# Nanobody substitutions against toxin YoeB

The target is toxin YoeB from the Parcubacteria group.

Target sequence: MPRINKSSTTPRFEKSFRNLSGEIRKSAEKKIVLFESEFLHPSLKTHKLKGPLSNFWAFSITKSYRVLFRFLKSNEVIYYDIDTHDIYKK

Starting nanobody, numbered sequentially: QVQLQESGGGLVQAGGSLRLSCAVSGISVDDVIMYWYRQAPGKQRELVAIILEPDVIYYADSAKGRFTISRDNTKNTVYLQMDNLKPEDTAVYYCNALDGSTDYWGQGTQVTVSS

This is the structural model for those sequences.
């Protein structure tokens, strides 16, 4: 399974990440490491979004927090946002 | 209901080519992760290729350089072009769709490569 070799962020992701509690931020850091090493690991529940956000993908940080991202190419992603379940607009 | 139907298998001599198709109904191929797996007699099922987006594709080492996965959203179909086939490629080939946590499987198509 190829790895994510390069990642970038948007200003929206950076703002949301800064606003996380220390506990959630630490969990996010751990899960992003796992994602970049094995992005289809079952615990991440990586999936493509449907409807208005159909150009985006998501993976889980905790049971309530998700990272919104896009592939730029096979080994490269851009992280768009990190937030609770409302990231999908339910 | 989601259905996956593989086709295009058959008997081919070593060095030859085959193109497998996976026709999908009930779900859009561009909304899910699409996989090709294969299983030879007496062996565990193994990954062959994955397509997440038209330009986000992964191959197993055994397939790299010889096989090409693609999809056609207008036909809702995923393909596996297999070139320079070898006897060790002989297996039943399965397509699989992962929609969130739900897997859908086809019934498989036999590929037999003779020397």
């Amino acid at each position: 399974m190829p790895r994510i070799n390069k990642s970038s962020t948007t200003p929206r992701f950076e703002k949301s990440f800064r606003n996380l509690s220390g506990e959630i931020r630490k969990s996010a850091e751990k899960k992003i490491v796992l994602f970049e090493s094995e992005f289809l690991h079952p615990s991440l529940k990586t999936h493509k979004l449907k409807g208005p956000l159909s150009n985006f993908w998501a993976f889980s940080i905790t049971k309530s927090y998700r990272v919104l991202f896009r592939f730029l190419k096979s080994n490269e992603v851009i992280y768009y946002d990190i937030d609770t379940h409302d990231i999908y607009k339910k | 209901q989601v259905q996956l139907q593989e086709s295009g298998g058959g008997l081919v001599q070593a060095g030859g080519s085959l193109r497998l198709s996976c026709a999908v109904s009930g779900i859009s191929v561009d909304d899910v992760i699409m996989y090709w797996y294969r299983q030879a007699p007496g062996k565990q099922r193994e990954l062959v290729a994955i397509i997440l987006e038209p330009d986000v594709i992964y191959y197993a080492d055994s397939a790299k350089g010889r096989f090409t996965i693609s999809r056609d959203n207008t036909k809702n179909t995923v393909y596996l072009q297999m070139d320079n086939l070898k006897p060790e490629d002989t297996a039943v080939y399965y397509c699989n769709a992962l929609d969130g946590s739900t897997d859908y499987w086809g019934q498989g198509t036999q590929v037999t490569v003779s020397s």

All structures and outcomes here are computed predictions, and none has been checked by experiment.

## D30R

The first candidate, D30R in the nanobody's CDR1 loop, is predicted to be harmless but no improvement. Both aspartate and arginine hydrogen-bond to target K48 through the backbone, which may explain why reversing the charge matters so little. The starting design remains the running best.

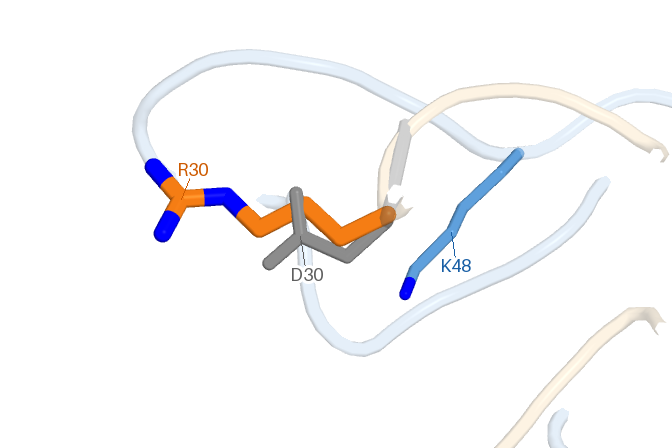
D30R beside target K48, with the old side chain in gray, the new one in orange and target residues in blue. In every panel, a dashed line is a polar contact in that particular model; the text follows the consensus of the predictions, so the two can differ.

## E53D+V56N

This CDR2 pair is predicted to destabilize the complex severely. In the running best, E53 forms a salt bridge with target K48 and both hydrogen-bonds to and rests against target W57, while V56 lies against target F71. The candidate has no reliable pose. A shorter acid may fall short of its partners, and a polar amide may suit the aromatic ring poorly, but the effects cannot be separated.

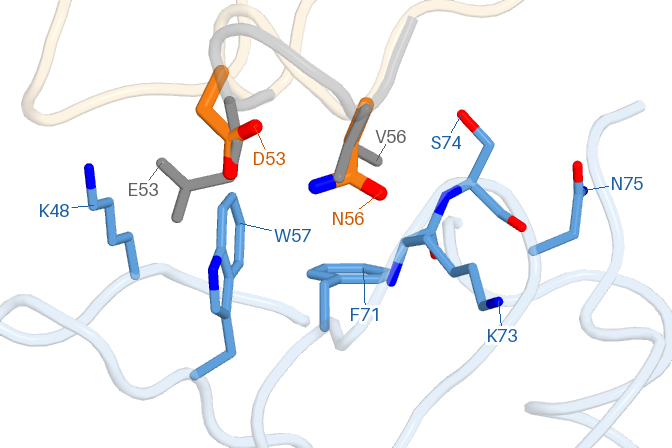
E53D+V56N with target K48, W57, F71 and S74.

## V56G

On its own, V56G is predicted to be very harmful. Glycine removes the branched side chain that meets target F71, and the nanobody can no longer be placed with confidence. Lost hydrophobic contact and a more flexible CDR2 are both plausible causes.

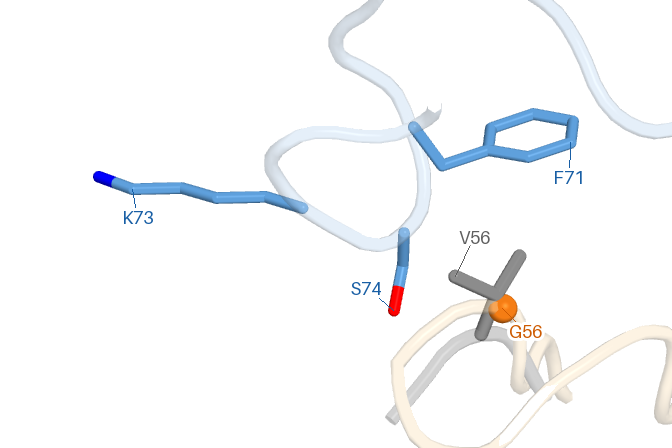
V56G near target F71, K73 and S74.

## E53W

Tryptophan at CDR2 position 53 is predicted to destabilize the complex. It lies against target K48, N55 and W57 and makes a backbone hydrogen bond to W57, but cannot replace glutamate's salt bridge.

Elsewhere, binder D31 pairs with K48, binder I33 and L52 reach target L40, and binder R71 no longer has its positive charge near K48, while D30 loses its bond to that lysine. The added contacts apparently do not make up for the original polar ones.

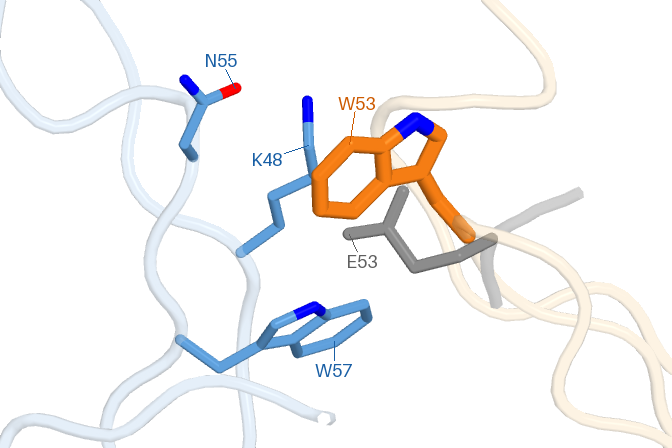
E53W among target K48, N55 and W57.

## Y58H

Y58H, also in CDR2, is predicted to stabilize the complex and joins the running best. Like tyrosine, histidine nestles against target P2, F39 and S74 and hydrogen-bonds to the S74 backbone. The smaller ring may fit more comfortably, but the unchanged contacts do not explain the gain.

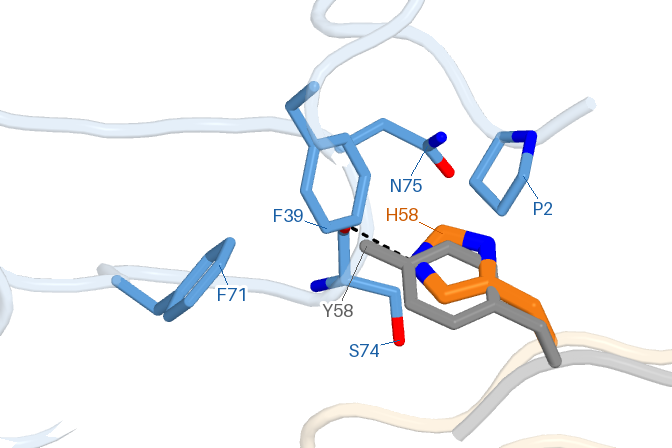
Y58H with target P2, F39, F71, S74 and N75.

## E53Q+H58W

Together, these CDR2 substitutions are predicted to be very harmful, leaving no dependable pose. Glutamine keeps the length of E53 but lacks the charge that pairs with target K48. Tryptophan may be too bulky for the place H58 occupies by target P2, F39 and S74. Either or both could be responsible.

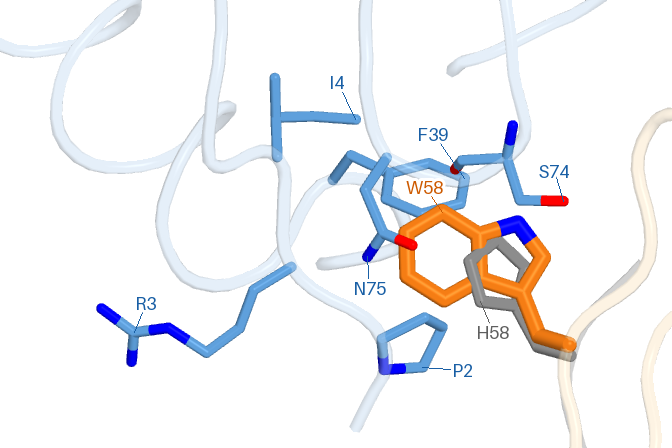
H58W near target P2, F39, S74 and their neighbors.

## D30L+E53D

Combining D30L in CDR1 with E53D in CDR2 is predicted to destabilize the complex greatly. In the running best, both acids form salt bridges with target K48, and D30 also has its backbone bond. Removing one charge and shortening the other gives no convincing pose. E53D is shared with an earlier poor candidate, which casts suspicion on it without isolating it.

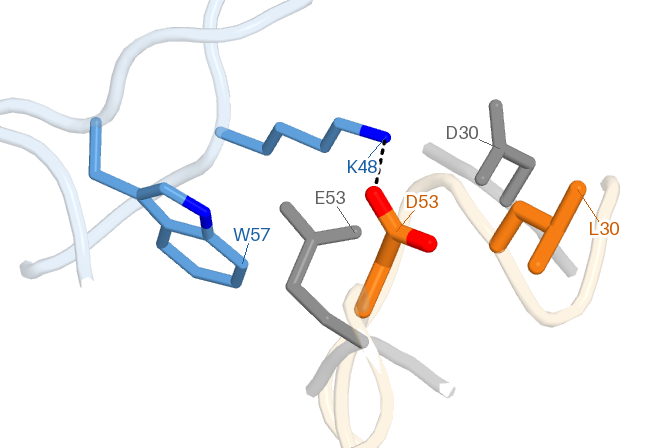
D30L+E53D with target K48 and W57.

## D30N+Y35W

This CDR1 pair is predicted to be very harmful, and its placement on the target is uncertain. Asparagine cannot form D30's salt bridge with target K48. Y35 only grazes target L40, and a larger ring might crowd that spot instead of filling it. Neither substitution can be blamed individually.

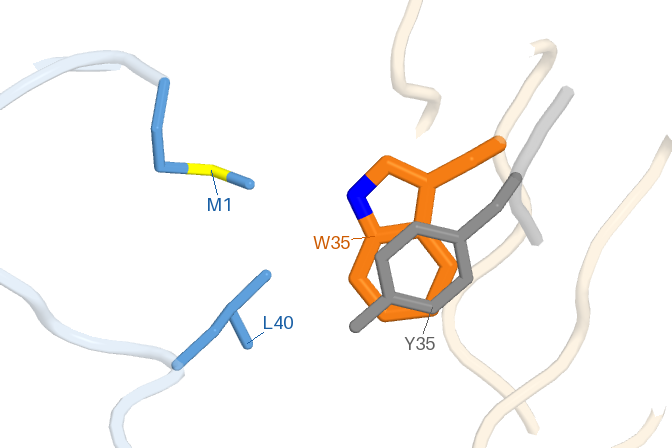
Y35W beside target M1 and L40.

## D31N+L52M

D31N in CDR1 with L52M in CDR2 is predicted to destabilize the complex sharply. Where D31 rests against target K50, N31 only brushes K48 and K50. Methionine keeps leucine's aromatic partners, target F39, W57 and F71. These modest changes do not readily explain so large a drop, though the lost charge or the more flexible chain could contribute.

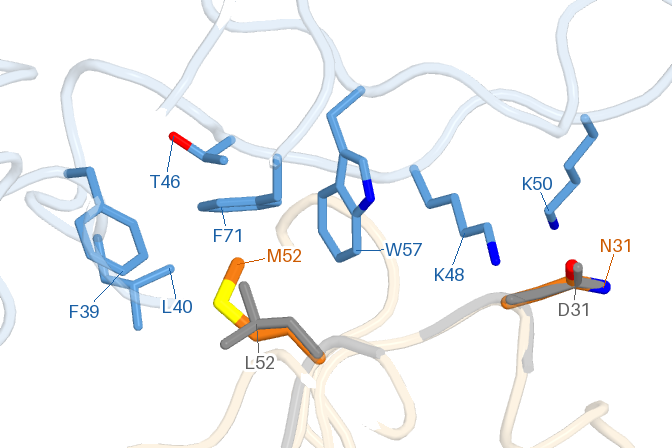
D31N+L52M with target F39, K48, K50, W57 and F71.

## L98R

In CDR3, L98R is predicted to be helpful, and the running best now carries it alongside Y58H. Leucine has no consistent contact with the target, while arginine just reaches target L40. Its length and polar tip may be useful there, but so faint a contact says little about the cause.

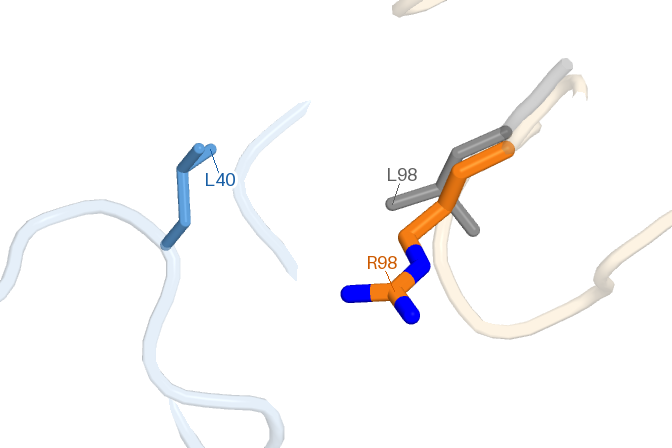
L98R next to target L40.

## D30E+I50M

D30E in CDR1 plus I50M in CDR2 is predicted to be very harmful, with no trustworthy pose. Glutamate lengthens the acid that pairs with target K48. Methionine replaces a branched isoleucine seated against target P2 and L40. Charge and hydrophobic character are preserved, so shape may be the problem at one or both positions.

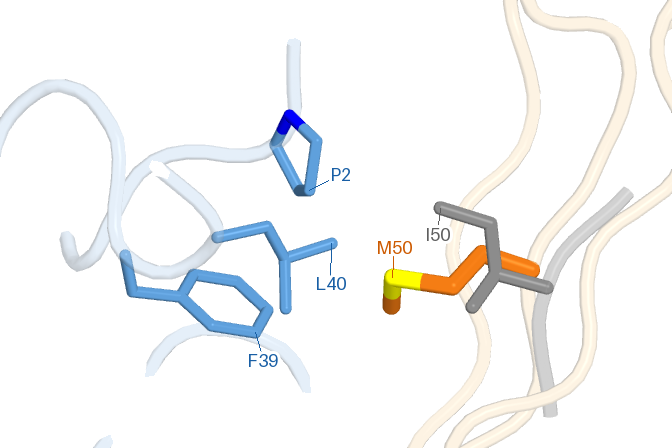
I50M with target P2, F39 and L40.

## V56G

Made in the running best with H58 and R98, V56G is again predicted to destabilize the complex severely. Valine here touches both target F71 and S74, and without it no clear pose emerges. The same outcome in two backgrounds suggests that CDR2 depends on this side chain.

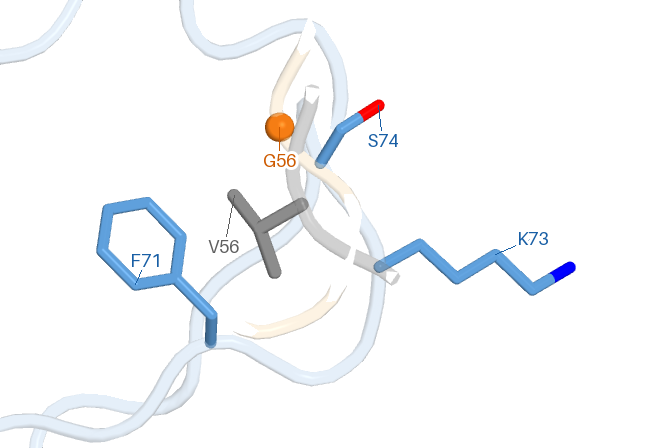
V56G beside target F71, K73 and S74.

## D31Q+G100K

D31Q in CDR1 and G100K in CDR3 are together predicted to stabilize the complex, and both enter the running best. Glycine barely reaches target T46 and H47, whereas lysine lies against H47. Q31 trades aspartate's firmer contact with target K50 for light touches on K48, L49 and K50.

Binder D30 loses its backbone bond and salt bridge to K48, and L52 loses contact with target F39. The new H47 contact may outweigh these losses, although neither substitution is tested alone.

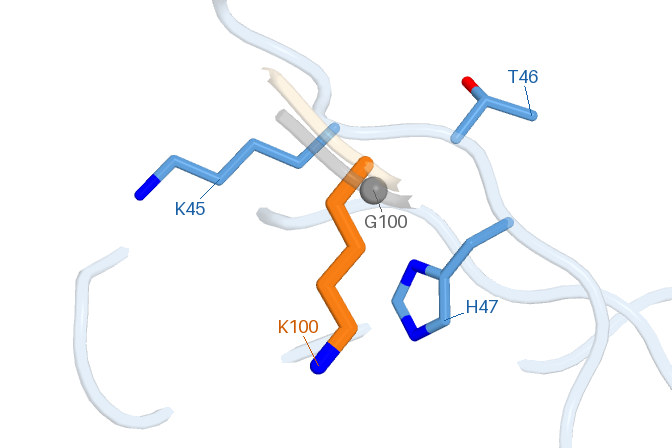
G100K with target K45, T46 and H47.

## Y35F+S101E

Y35F in CDR1 with S101E in CDR3 is predicted to be helpful and becomes the running best. Phenylalanine sits against target L40, as tyrosine does in this background, so the hydroxyl looks dispensable. Glutamate keeps serine's contact with target K45 and adds a salt bridge, while binder D30 regains its backbone bond to target K48. The new charge pair is an appealing explanation, but the gain belongs to the two substitutions jointly.

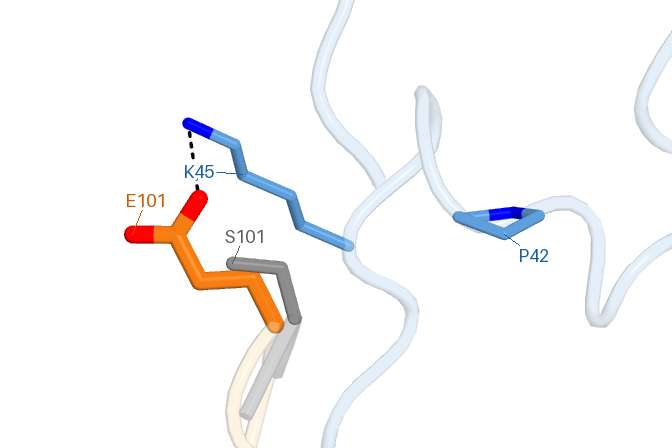
S101E near target P42 and K45.

## D30E

Alone, D30E is predicted to be harmless, leaving the running best unchanged. The backbone bond from CDR1 to target K48 survives, as it does with arginine. This points toward I50M as the trouble in D30E+I50M, though the background has since changed.

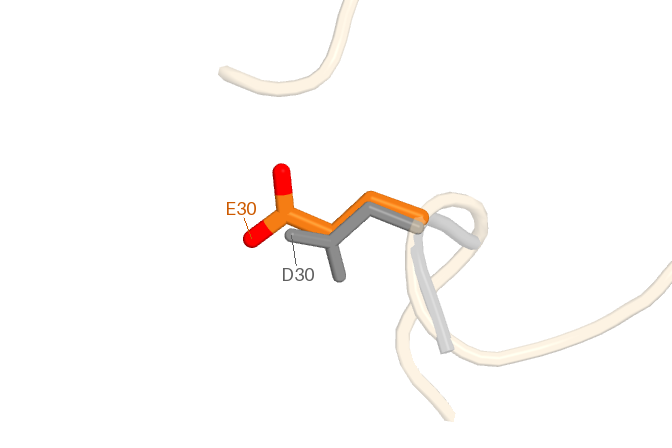
D30E, with no target residue close enough to be drawn.

## L52F

L52F in CDR2 is predicted to destabilize the complex. Phenylalanine retains leucine's contacts with target F39, W57 and F71 and adds target L40, but binder I50 loses its own contact with L40. The larger ring seems to displace a neighbor in a hydrophobic patch that is already well filled.

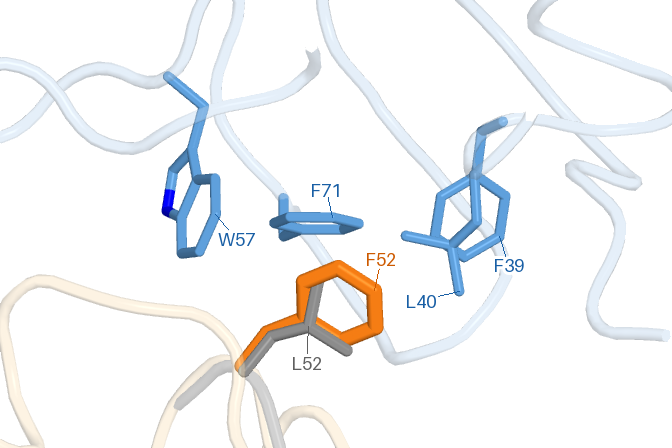
L52F among target F39, L40, W57 and F71.

## D55G

Glycine at CDR2 position 55 is predicted to be neutral and is not carried forward. Aspartate only skims target S74, whereas glycine makes a backbone hydrogen bond to it. Losses elsewhere may cancel that gain: binder D30's bond to target K48, E53's packing against target W57 and E101's salt bridge with target K45.

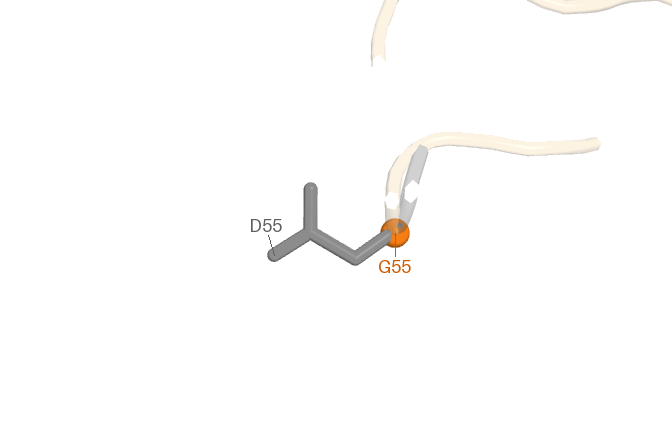
D55G, with no target residue near enough to appear.

## I33S+L52V

I33S in CDR1 plus L52V in CDR2 is predicted to be very harmful. I33 lies against target W57, but serine contacts target L40 instead. Valine still meets target F39, W57 and F71 with a shorter side chain. Binder K100 gains contact with target K45 as E101 loses its salt bridge there. Shrinking both residues probably leaves the aromatic patch poorly covered, though their shares are unknown.

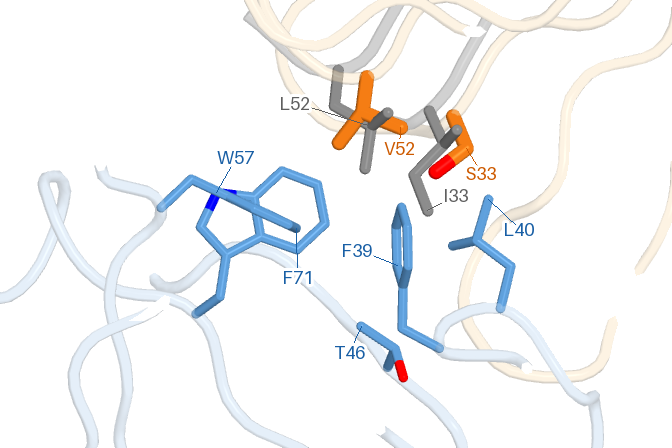
I33S+L52V with target F39, L40, W57 and F71.

## R98I

R98I in CDR3 is predicted to destabilize the complex greatly. In the running best, arginine hydrogen-bonds to the backbone of target L40. Isoleucine makes no lasting target contact, and binder I50 also loses touch with L40. Since leucine also does worse than arginine, the position appears to reward a long hydrogen-bond donor.

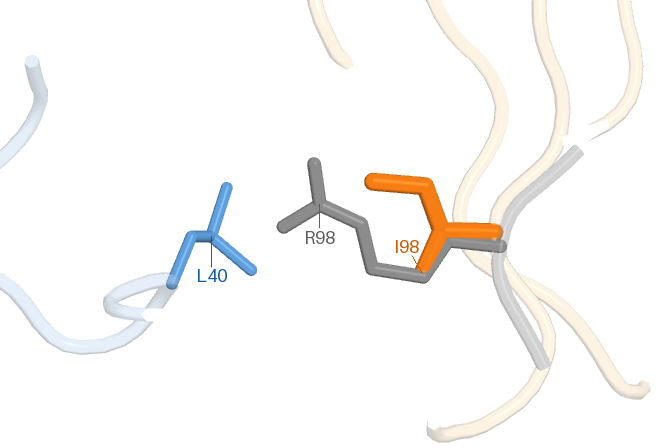
R98I beside target L40.

## The final design: D31Q+Y35F+Y58H+L98R+G100K+S101E

The best design overall is the one reached with Y35F+S101E. It has a confidently modelled interface and is predicted to form a far more stable complex than the starting nanobody.

Final sequence: QVQLQESGGGLVQAGGSLRLSCAVSGISVDQVIMFWYRQAPGKQRELVAIILEPDVIHYADSAKGRFTISRDNTKNTVYLQMDNLKPEDTAVYYCNARDKETDYWGQGTQVTVSS

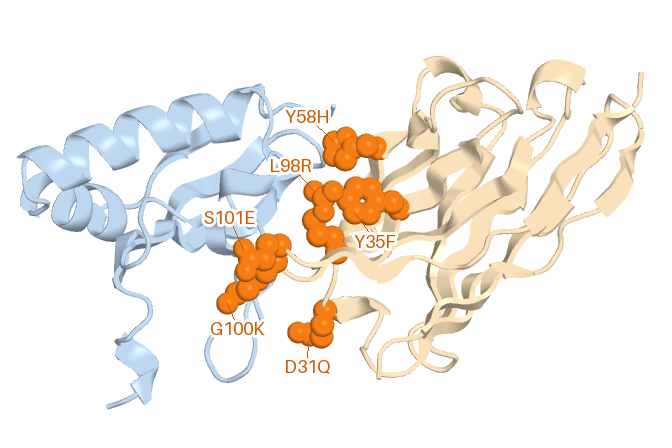
The final complex, with the target in pale blue, the binder in pale orange and side chains that differ from the start as orange spheres.

## What this target wants from a binder

The predictions favor a closely fitted hydrophobic center. Binder I33, L52 and V56 cover the target's F39, W57 and F71, while F35 and I50 meet target L40. Leucine does better than phenylalanine at 52, and histidine does better than tyrosine at 58, beside target P2, F39 and S74.

Around that center, they favor polar side chains with enough reach: glutamate at 53 for target K48 and W57, and arginine at 98 for the target L40 backbone. Lysine at 100 against target H47 and glutamate at 101 opposite target K45 also feature, though each is supported only as part of a pair. Binder position 30 tolerates arginine or glutamate, and 55 tolerates glycine.

The predictions argue against glycine at 56, large aromatics at 52 or 53, and aliphatic residues at 98. Shortening or neutralizing E53, shrinking I33 and L52, methionine at 50 or 52, and tryptophan at 35 or 58 also look risky, on the weaker evidence of paired substitutions.